Biochemist: A glutamate on a target helix meets an arginine, a tyrosine and a leucine from our starting antibody Fv. The target is the YcgL domain-containing protein H4J39_18090, from Gammaproteobacteria.

Its sequence is: MLCTIYKSTKKAQTYLFVKHRNDFSAVPAPLMLIFGTPSLVTVMSLANKKKLALADIEKVKANLNEQGFYLQLPPPVENLLDQHKEEMKLKNNKED

The starting Fv is: VH: QVQLQESGPGLVKPSQTLSLTCSFSGFSLTTPRIGIGWIRQPSGKGLEWLAYILSSGTERYNPSLKSRLTISKDTSKNQVSLKITSVTAADTAVYFCARLRHKTADYWGQGTLVTVSS VL: DIQMTQSTSSLSASVGDRVTITCRASQRVGINLAWYQQKPGKAVKLLIYYAQLLHSGVPSRFSGSGSGTDYTLTISSLQQEDFATYFCQQSFRTPITFGQGTKLEIK

Structure prediction before any mutation:
């Protein structure tokens, strides 16, 4: 399964996963307004991935299949160190 | 205009199979990423999700009722049915069907009362 | 299973009041939280989906908030037609689960 990951330009540490590049048709229009202009992060295959940086891969797969998107919210503020480590992993997923 | 209506037997004896039908209009299960869910409410109690079926054919069941439940769709008739086997008095409730969109029940039927009694 | 808890089962208020109804999830459910209104003899109505999005046709006096485990439904100026029972629901994991409800009554 391929997915495309976008970062929110309005909300910090907020990511949107869709099945196809530039296809946001499955996302409620009010949610897209809150998310803002999407900024492309990467396109990746989920078929062989065991982990994603800031998301549960099985939840991502299920949401993409059932709802057509997955929205990842930032973790609680007290977990900033863990958030930083996961962001570094997300930036590197492109090379897998 | 989206409408849903439940139909069922009203009264069912213990150990029998309860069969419910949801008839709907104003949408079709040919539309991606929608579905039909079944929810019940015993008198004076909360809501309990039973099952859903999506336009894709994906079926999900409440594990507390395990293998007693079967959900199926007839897309050409705009109907979804639910069967509950081996009913007891605990299955007495108002049964609702609802359209699922965005993982929520955005339109509900009026509900149908089913009483399980000897 | 994820338990949804509405700590207040009944709430009395007057027309014009600001009312807040709370819901707590036993696990983080993110935006996968909805609010429903139930009146006797009427179909259940969806009010809020994805924690904060207003469903079509729902008055703007209704709002939702929360993104972790603690969620609120707020009615900014209570109207006569708002006296009903309100349920929260999570859809993060199956089984889909509901709060037990909060009945809003006329004071």
């Amino acid at each position: 399964m391929l997915c495309t990951i976008y970062k929110s330009t309005k909300k910090a540490q907020t990511y949107l996963f869709v099945k196809h590049r530039n296809d946001f048709s499955a996302v409620p229009a009010p949610l897209m307004l809150i998310f803002g202009t999407p900024s492309l992060v990467t396109v990746m295959s989920l078929a062989n991935k065991k982990k994603l940086a800031l998301a549960d891969i099985e939840k991502v797969k299920a949401n993409l299949n059932e709802q057509g998107f997955y929205l990842q919210l930032p973790p609680p503020v007290e977990n900033l160190l863990d958030q930083h480590k996961e962001e570094m992993k997300l930036k590197n997923n492109k090379e897998d | 205009q989206v409408q849903l209506q439940e139909s069922g037997p009203g009264l069912v004896k213990p150990s029998q199979t309860l069969s419910l039908t949801c008839s709907f209009s104003g949408f079709s299960l040919t539309t991606p990423r929608i579905g039909i869910g079944w929810i019940r409410q015993p008198s004076g109690k909360g809501l309990e999700w039973l099952a859903y079926i999506l336009s894709s054919g994906t079926e999900r069941y409440n594990p507390s009722l395990k293998s007693r439940l079967t959900i199926s769709k007839d897309t050409s008739k705009n109907q979804v049915s639910l069967k509950i086997t081996s009913v007891t008095a605990a299955d007495t409730a108002v049964y609702f069907c609802a359209r699922l969109r965005h993982k929520t029940a955005d339109y509900w039927g009026q509900g149908t009362l089913v009483t399980v009694s000897s | 299973d994820i338990q949804m808890t509405q700590s207040t089962s009944s709430l009395s208020a007057s027309v014009g009041d600001r009312v807040t109804i709370t819901c707590r999830a036993s696990q983080r459910v993110g935006i996968n939280l909805a609010w429903y209104q139930q009146k006797p003899g009427k179909a259940v109505k969806l009010l809020i989906y994805y924690a904060q999005l207003l469903h079509s046709g729902v008055p703007s006096r209704f709002s939702g908030s929360g993104s972790g485990t603690d969620y609120t439904l707020t009615i900014s100026s209570l109207q006569q037609e708002d006296f009903a029972t309100y349920f929260c629901q999570q859809s993060f994991r199956t089984p889909i689960t509901f709060g037990q409800g909060t009945k809003l009554e006329i004071k």

Structural biologist: That is Glu66. Every structure and effect on binding we discuss is computed, not measured. Antibody residues carry VH or VL, the rest are the target's, and numbering runs sequentially along each chain. Each design is compared with the best so far, the reference.

Biochemist: What does VL R28M + VL Y50N do? The arginine lies against Pro76, the tyrosine against Pro28 and Phe69.

Structural biologist: It underperforms badly in silico. The complex is too uncertain to read contacts from, so neither substitution can be singled out.

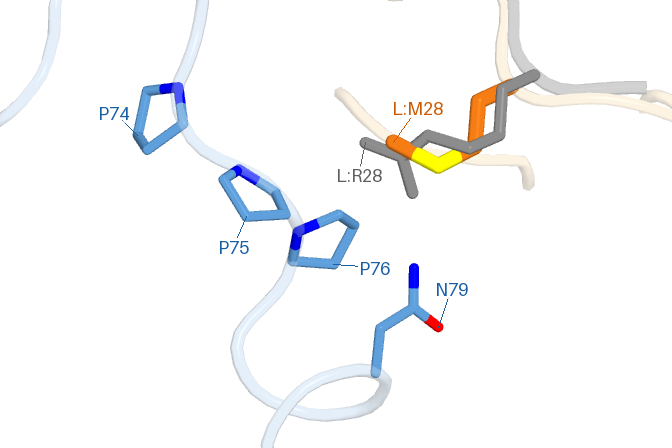
VL R28M near Pro75 and Pro76, with the old side chain gray, the new one orange and target residues blue. The close-ups each come from a single predicted structure, whose polar contacts are dashed; a bond that most other predictions lack is treated as absent in the text.

Biochemist: And VL Y50F alone, at that Pro28 and Phe69 patch?

Structural biologist: It roughly ties the reference. Phenylalanine keeps both contacts, suggesting the hydroxyl is dispensable. Meanwhile VH Lys103 trades Asn63 and Gln67 for a salt bridge with Glu66.

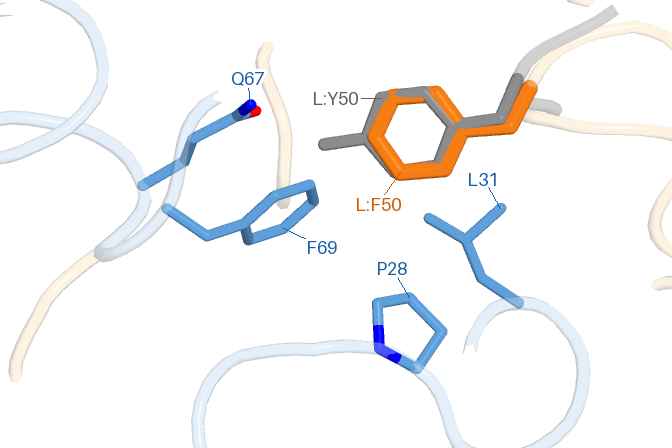
VL Y50F with target Pro28, Leu31, Gln67 and Phe69.

Biochemist: VL Phe92, in CDR-L3, rests against Lys59. What about VL F92E?

Structural biologist: That outperforms by a wide margin in silico and becomes the reference. Glutamate forms a salt bridge with Lys59, whose positive charge apparently prefers a carboxylate to an aromatic ring.

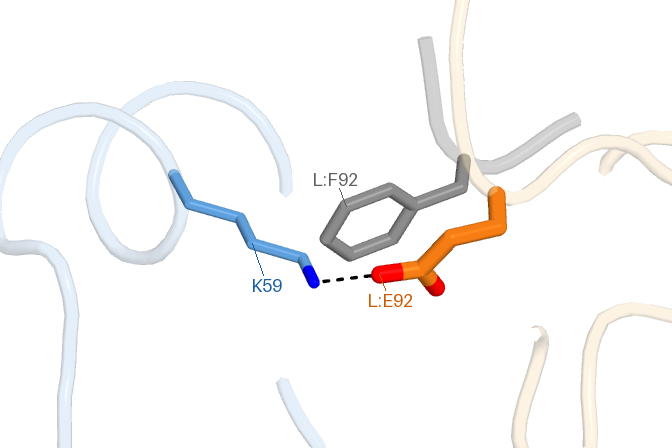
VL F92E beside target Lys59.

Biochemist: VH R60N + VH K103D? The arginine pairs with Glu66, while the lysine hydrogen-bonds to Asn63 and leans on Gln67.

Structural biologist: In silico, it falls far below the reference. Asparagine makes no lasting contact, and aspartate hydrogen-bonds to Gln67 but brings negative charge near Glu66. Lost attraction and added repulsion could both contribute.

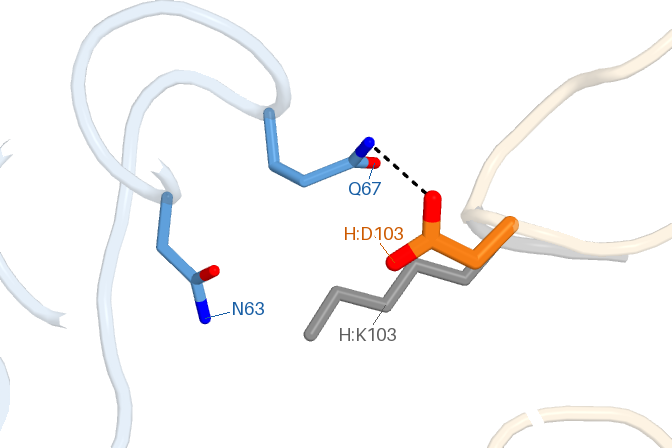
VH K103D with target Asn63 and Gln67.

Biochemist: How about VH K103H + VL Y50S, replacing that lysine and the ring against Pro28 and Phe69?

Structural biologist: This design underperforms heavily in silico. Histidine packs and hydrogen-bonds with Glu66 and Gln67, but serine loses hold of the target, and VL Leu53 leaves Pro28. I suspect the uncovered nonpolar patch, though the histidine may share the blame.

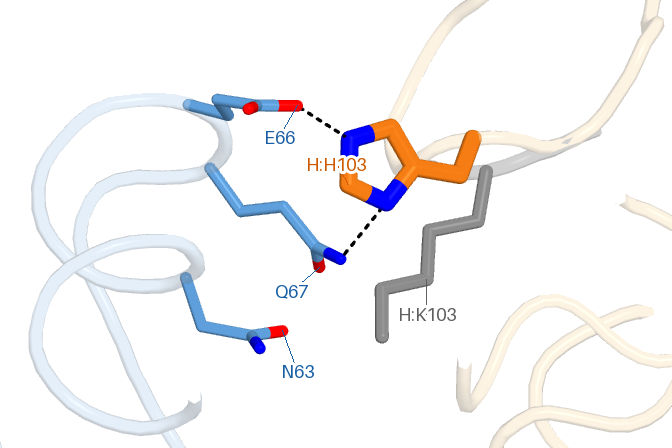
VH K103H with target Asn63, Glu66 and Gln67.

Biochemist: VH Arg33 touches Ala26 and Gln67, and VL Gly30 only grazes Leu73. What happens with VH R33T + VL G30Y?

Structural biologist: It underperforms by a large margin in silico. The new tyrosine settles against Leu73, and threonine contacts Glu66 and Gln67 but misses Ala26. Shorter reach may hurt, or the VL loop may need glycine's flexibility.

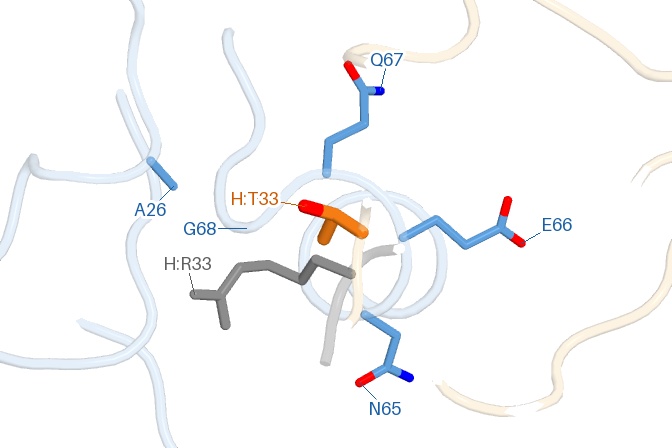
VH R33T with target Ala26, Glu66 and Gln67.

Biochemist: And VH L54N + VH K103T? The leucine sits against Glu66, the lysine against Asn63 and Gln67.

Structural biologist: The pair underperforms in silico. Asparagine hardly reaches Glu66, while threonine keeps Gln67, adding a backbone hydrogen bond, but loses Asn63. Thinner packing around Glu66 is one possible cause.

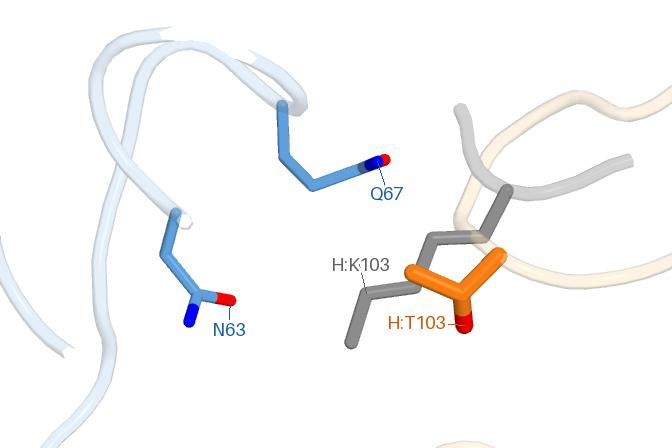
VH K103T with target Asn63 and Gln67.

Biochemist: What if only that lysine changes, with VH K103Q?

Structural biologist: The prediction is about level, so the reference stays. Glutamine keeps the Gln67 packing without bonding to Asn63. Neither that bond nor the positive charge seems essential, although new hydrogen bonds from VL Tyr50 and VL Glu92 may compensate.

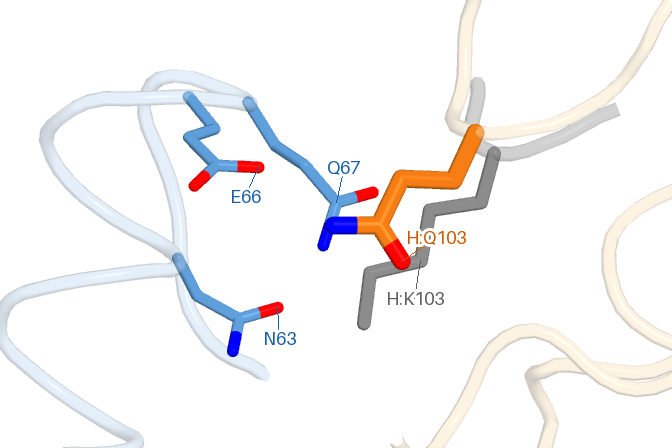
VH K103Q with target Asn63, Glu66 and Gln67.

Biochemist: VH R60Y + VL Q52L changes Glu66's salt-bridge partner and a glutamine touching Ile34. How does it fare?

Structural biologist: It greatly underperforms in silico. Tyrosine packs against Glu66 and hydrogen-bonds to it, and leucine still meets Ile34. A neutral donor probably cannot replace the charge pair, though VH Arg60 is not changed in isolation.

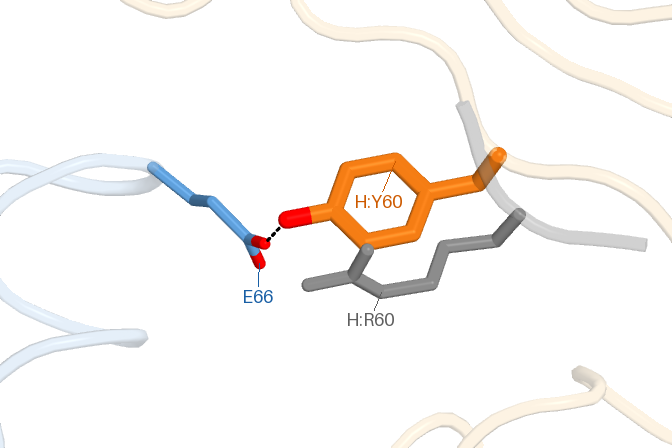
VH R60Y beside target Glu66.

Biochemist: What about VH R33Y + VH I36V in CDR-H1? The arginine contacts Ala26 and Gln67, and the isoleucine has no stable target partner.

Structural biologist: This outperforms in silico, and both substitutions join the reference. Tyrosine hydrogen-bonds to Lys19 and lies across Ala26 and the stretch from Asn65 to Gly68, while VL Tyr50 gains a bond to Gln67. The broad ring plausibly fits this helix end better. Valine stays off the target, but could help indirectly.

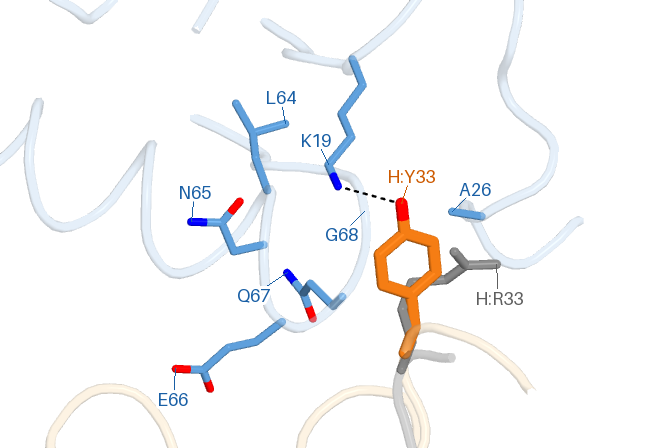
VH R33Y with target Lys19, Ala26 and Leu64 through Gly68.

Biochemist: And VL E92Y, where the glutamate pairs with Lys59?

Structural biologist: In silico it underperforms. Tyrosine lies against Lys59, with a backbone hydrogen bond, but the salt bridge is gone. Both aromatic residues at this position trail glutamate, which points to charge as the advantage.

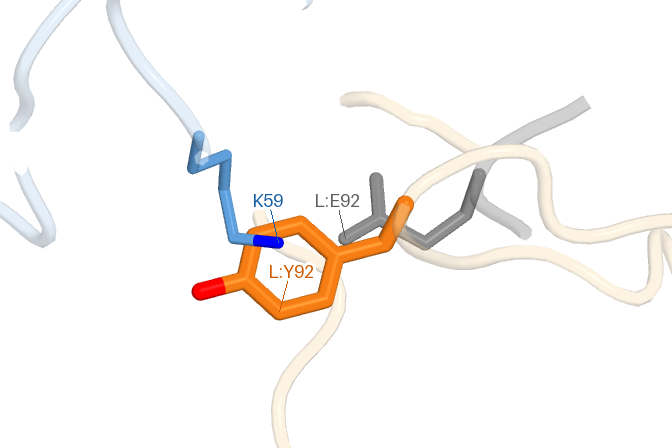
VL E92Y beside target Lys59.

Biochemist: Neither VH Thr104 nor VL Arg93 consistently touches the target in the reference. What does VH T104A + VL R93N give?

Structural biologist: A design that outperforms in silico, so both are carried forward. Asparagine hydrogen-bonds to Lys59, and VL Leu53 regains Pro28. A neutral polar group probably suits Lys59 better than another positive charge. Alanine makes no steady contact, and its share is unresolved.

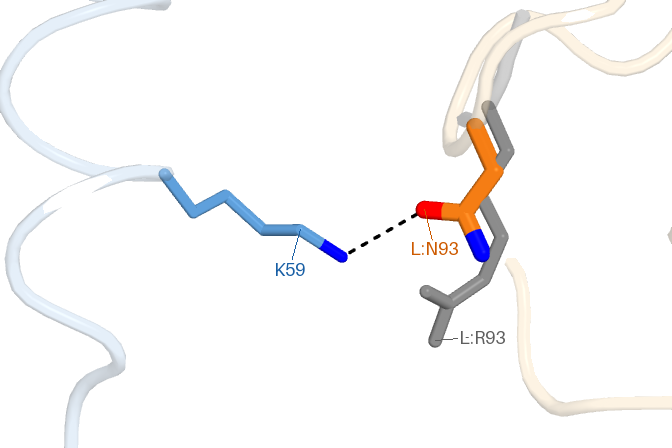
VL R93N beside target Lys59.

Biochemist: VH Tyr52 hydrogen-bonds to Glu66. What follows from VH Y52N?

Structural biologist: Essentially no change in silico, and the reference keeps tyrosine. Asparagine loses the bond, which therefore seems to add little, perhaps because VH Arg60 still holds Glu66.

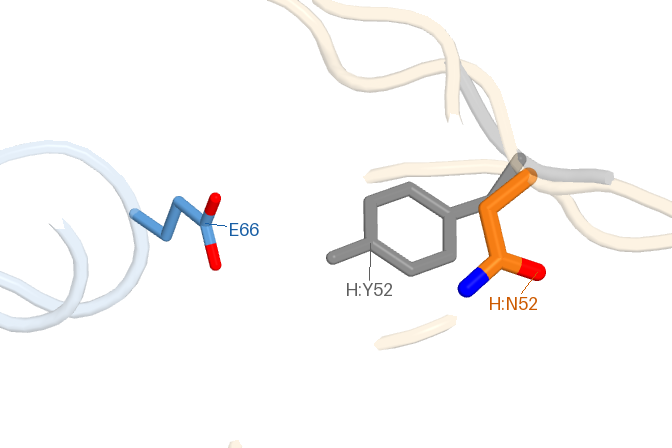
VH Y52N beside target Glu66.

Biochemist: VH Y33S + VL R28Q? The tyrosine spans Lys19, Ala26 and the helix end, and the arginine touches Pro76.

Structural biologist: It underperforms severely in silico. Glutamine preserves the Pro76 contact, but serine offers only a hydrogen bond to the Glu66 backbone. Losing the ring's packing is the likelier cause.

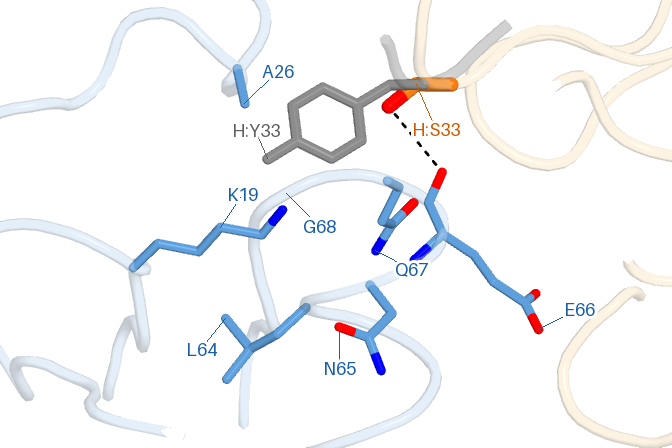
VH Y33S with target Lys19, Ala26 and Leu64 through Gly68.

Biochemist: And VH Y33T + VH H102Y, changing that tyrosine and the histidine against Pro28?

Structural biologist: That design underperforms in silico. VH Tyr102 maintains the Pro28 contact, whereas threonine reaches only Gln67. Again a small residue seems to cover too little, though the two effects cannot be separated.

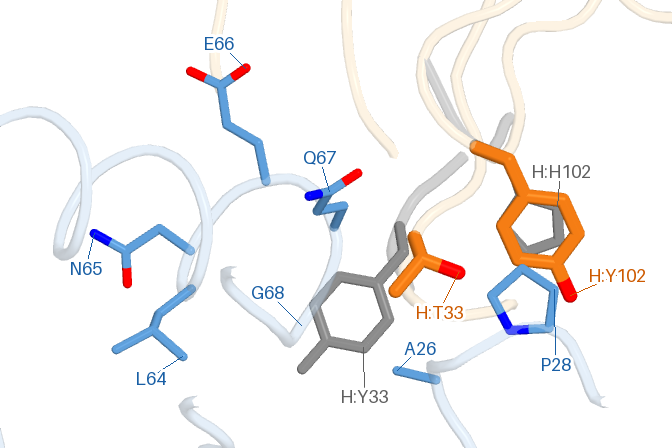
VH Y33T + VH H102Y with target Ala26, Pro28 and Leu64 through Gly68.

Biochemist: Which design comes out best overall?

Structural biologist: The one carrying VH R33Y + VH I36V + VH T104A + VL F92E + VL R93N. It far outperforms the start in silico, with a confidently predicted interface.

Its sequence is: VH: QVQLQESGPGLVKPSQTLSLTCSFSGFSLTTPYIGVGWIRQPSGKGLEWLAYILSSGTERYNPSLKSRLTISKDTSKNQVSLKITSVTAADTAVYFCARLRHKAADYWGQGTLVTVSS VL: DIQMTQSTSSLSASVGDRVTITCRASQRVGINLAWYQQKPGKAVKLLIYYAQLLHSGVPSRFSGSGSGTDYTLTISSLQQEDFATYFCQQSENTPITFGQGTKLEIK

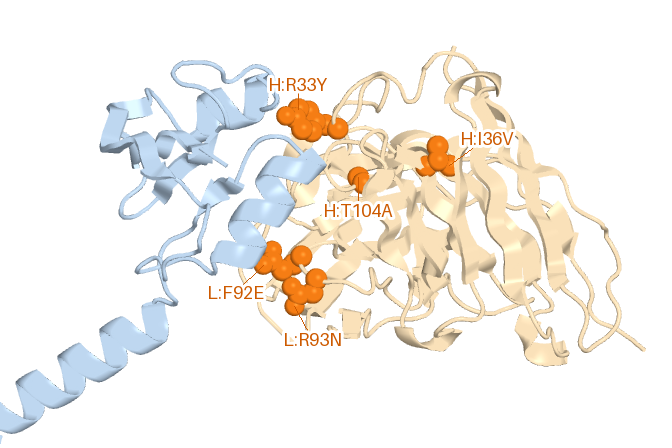
The whole final complex, target pale blue and binder pale orange, with side chains that differ from the start as orange spheres.

Biochemist: So what does this target want from a binder?

Structural biologist: The predictions favor complementary charges, most clearly VL Glu92 against Lys59, with neutral VL Asn93 alongside. Paired substitutions suggest keeping positive VH Arg60 and nonpolar VH Leu54 against Glu66. They also favor aromatic cover, from VH Tyr33 between Lys19, Ala26 and the helix end, and from VL position 50 over Pro28 and Phe69, where tyrosine and phenylalanine serve about equally.

VH position 52 tolerates asparagine, and VH position 103 glutamine. The predictions argue against shrinking the rings at VH 33 and VL 50, giving up either salt bridge, or placing negative charge beside Glu66.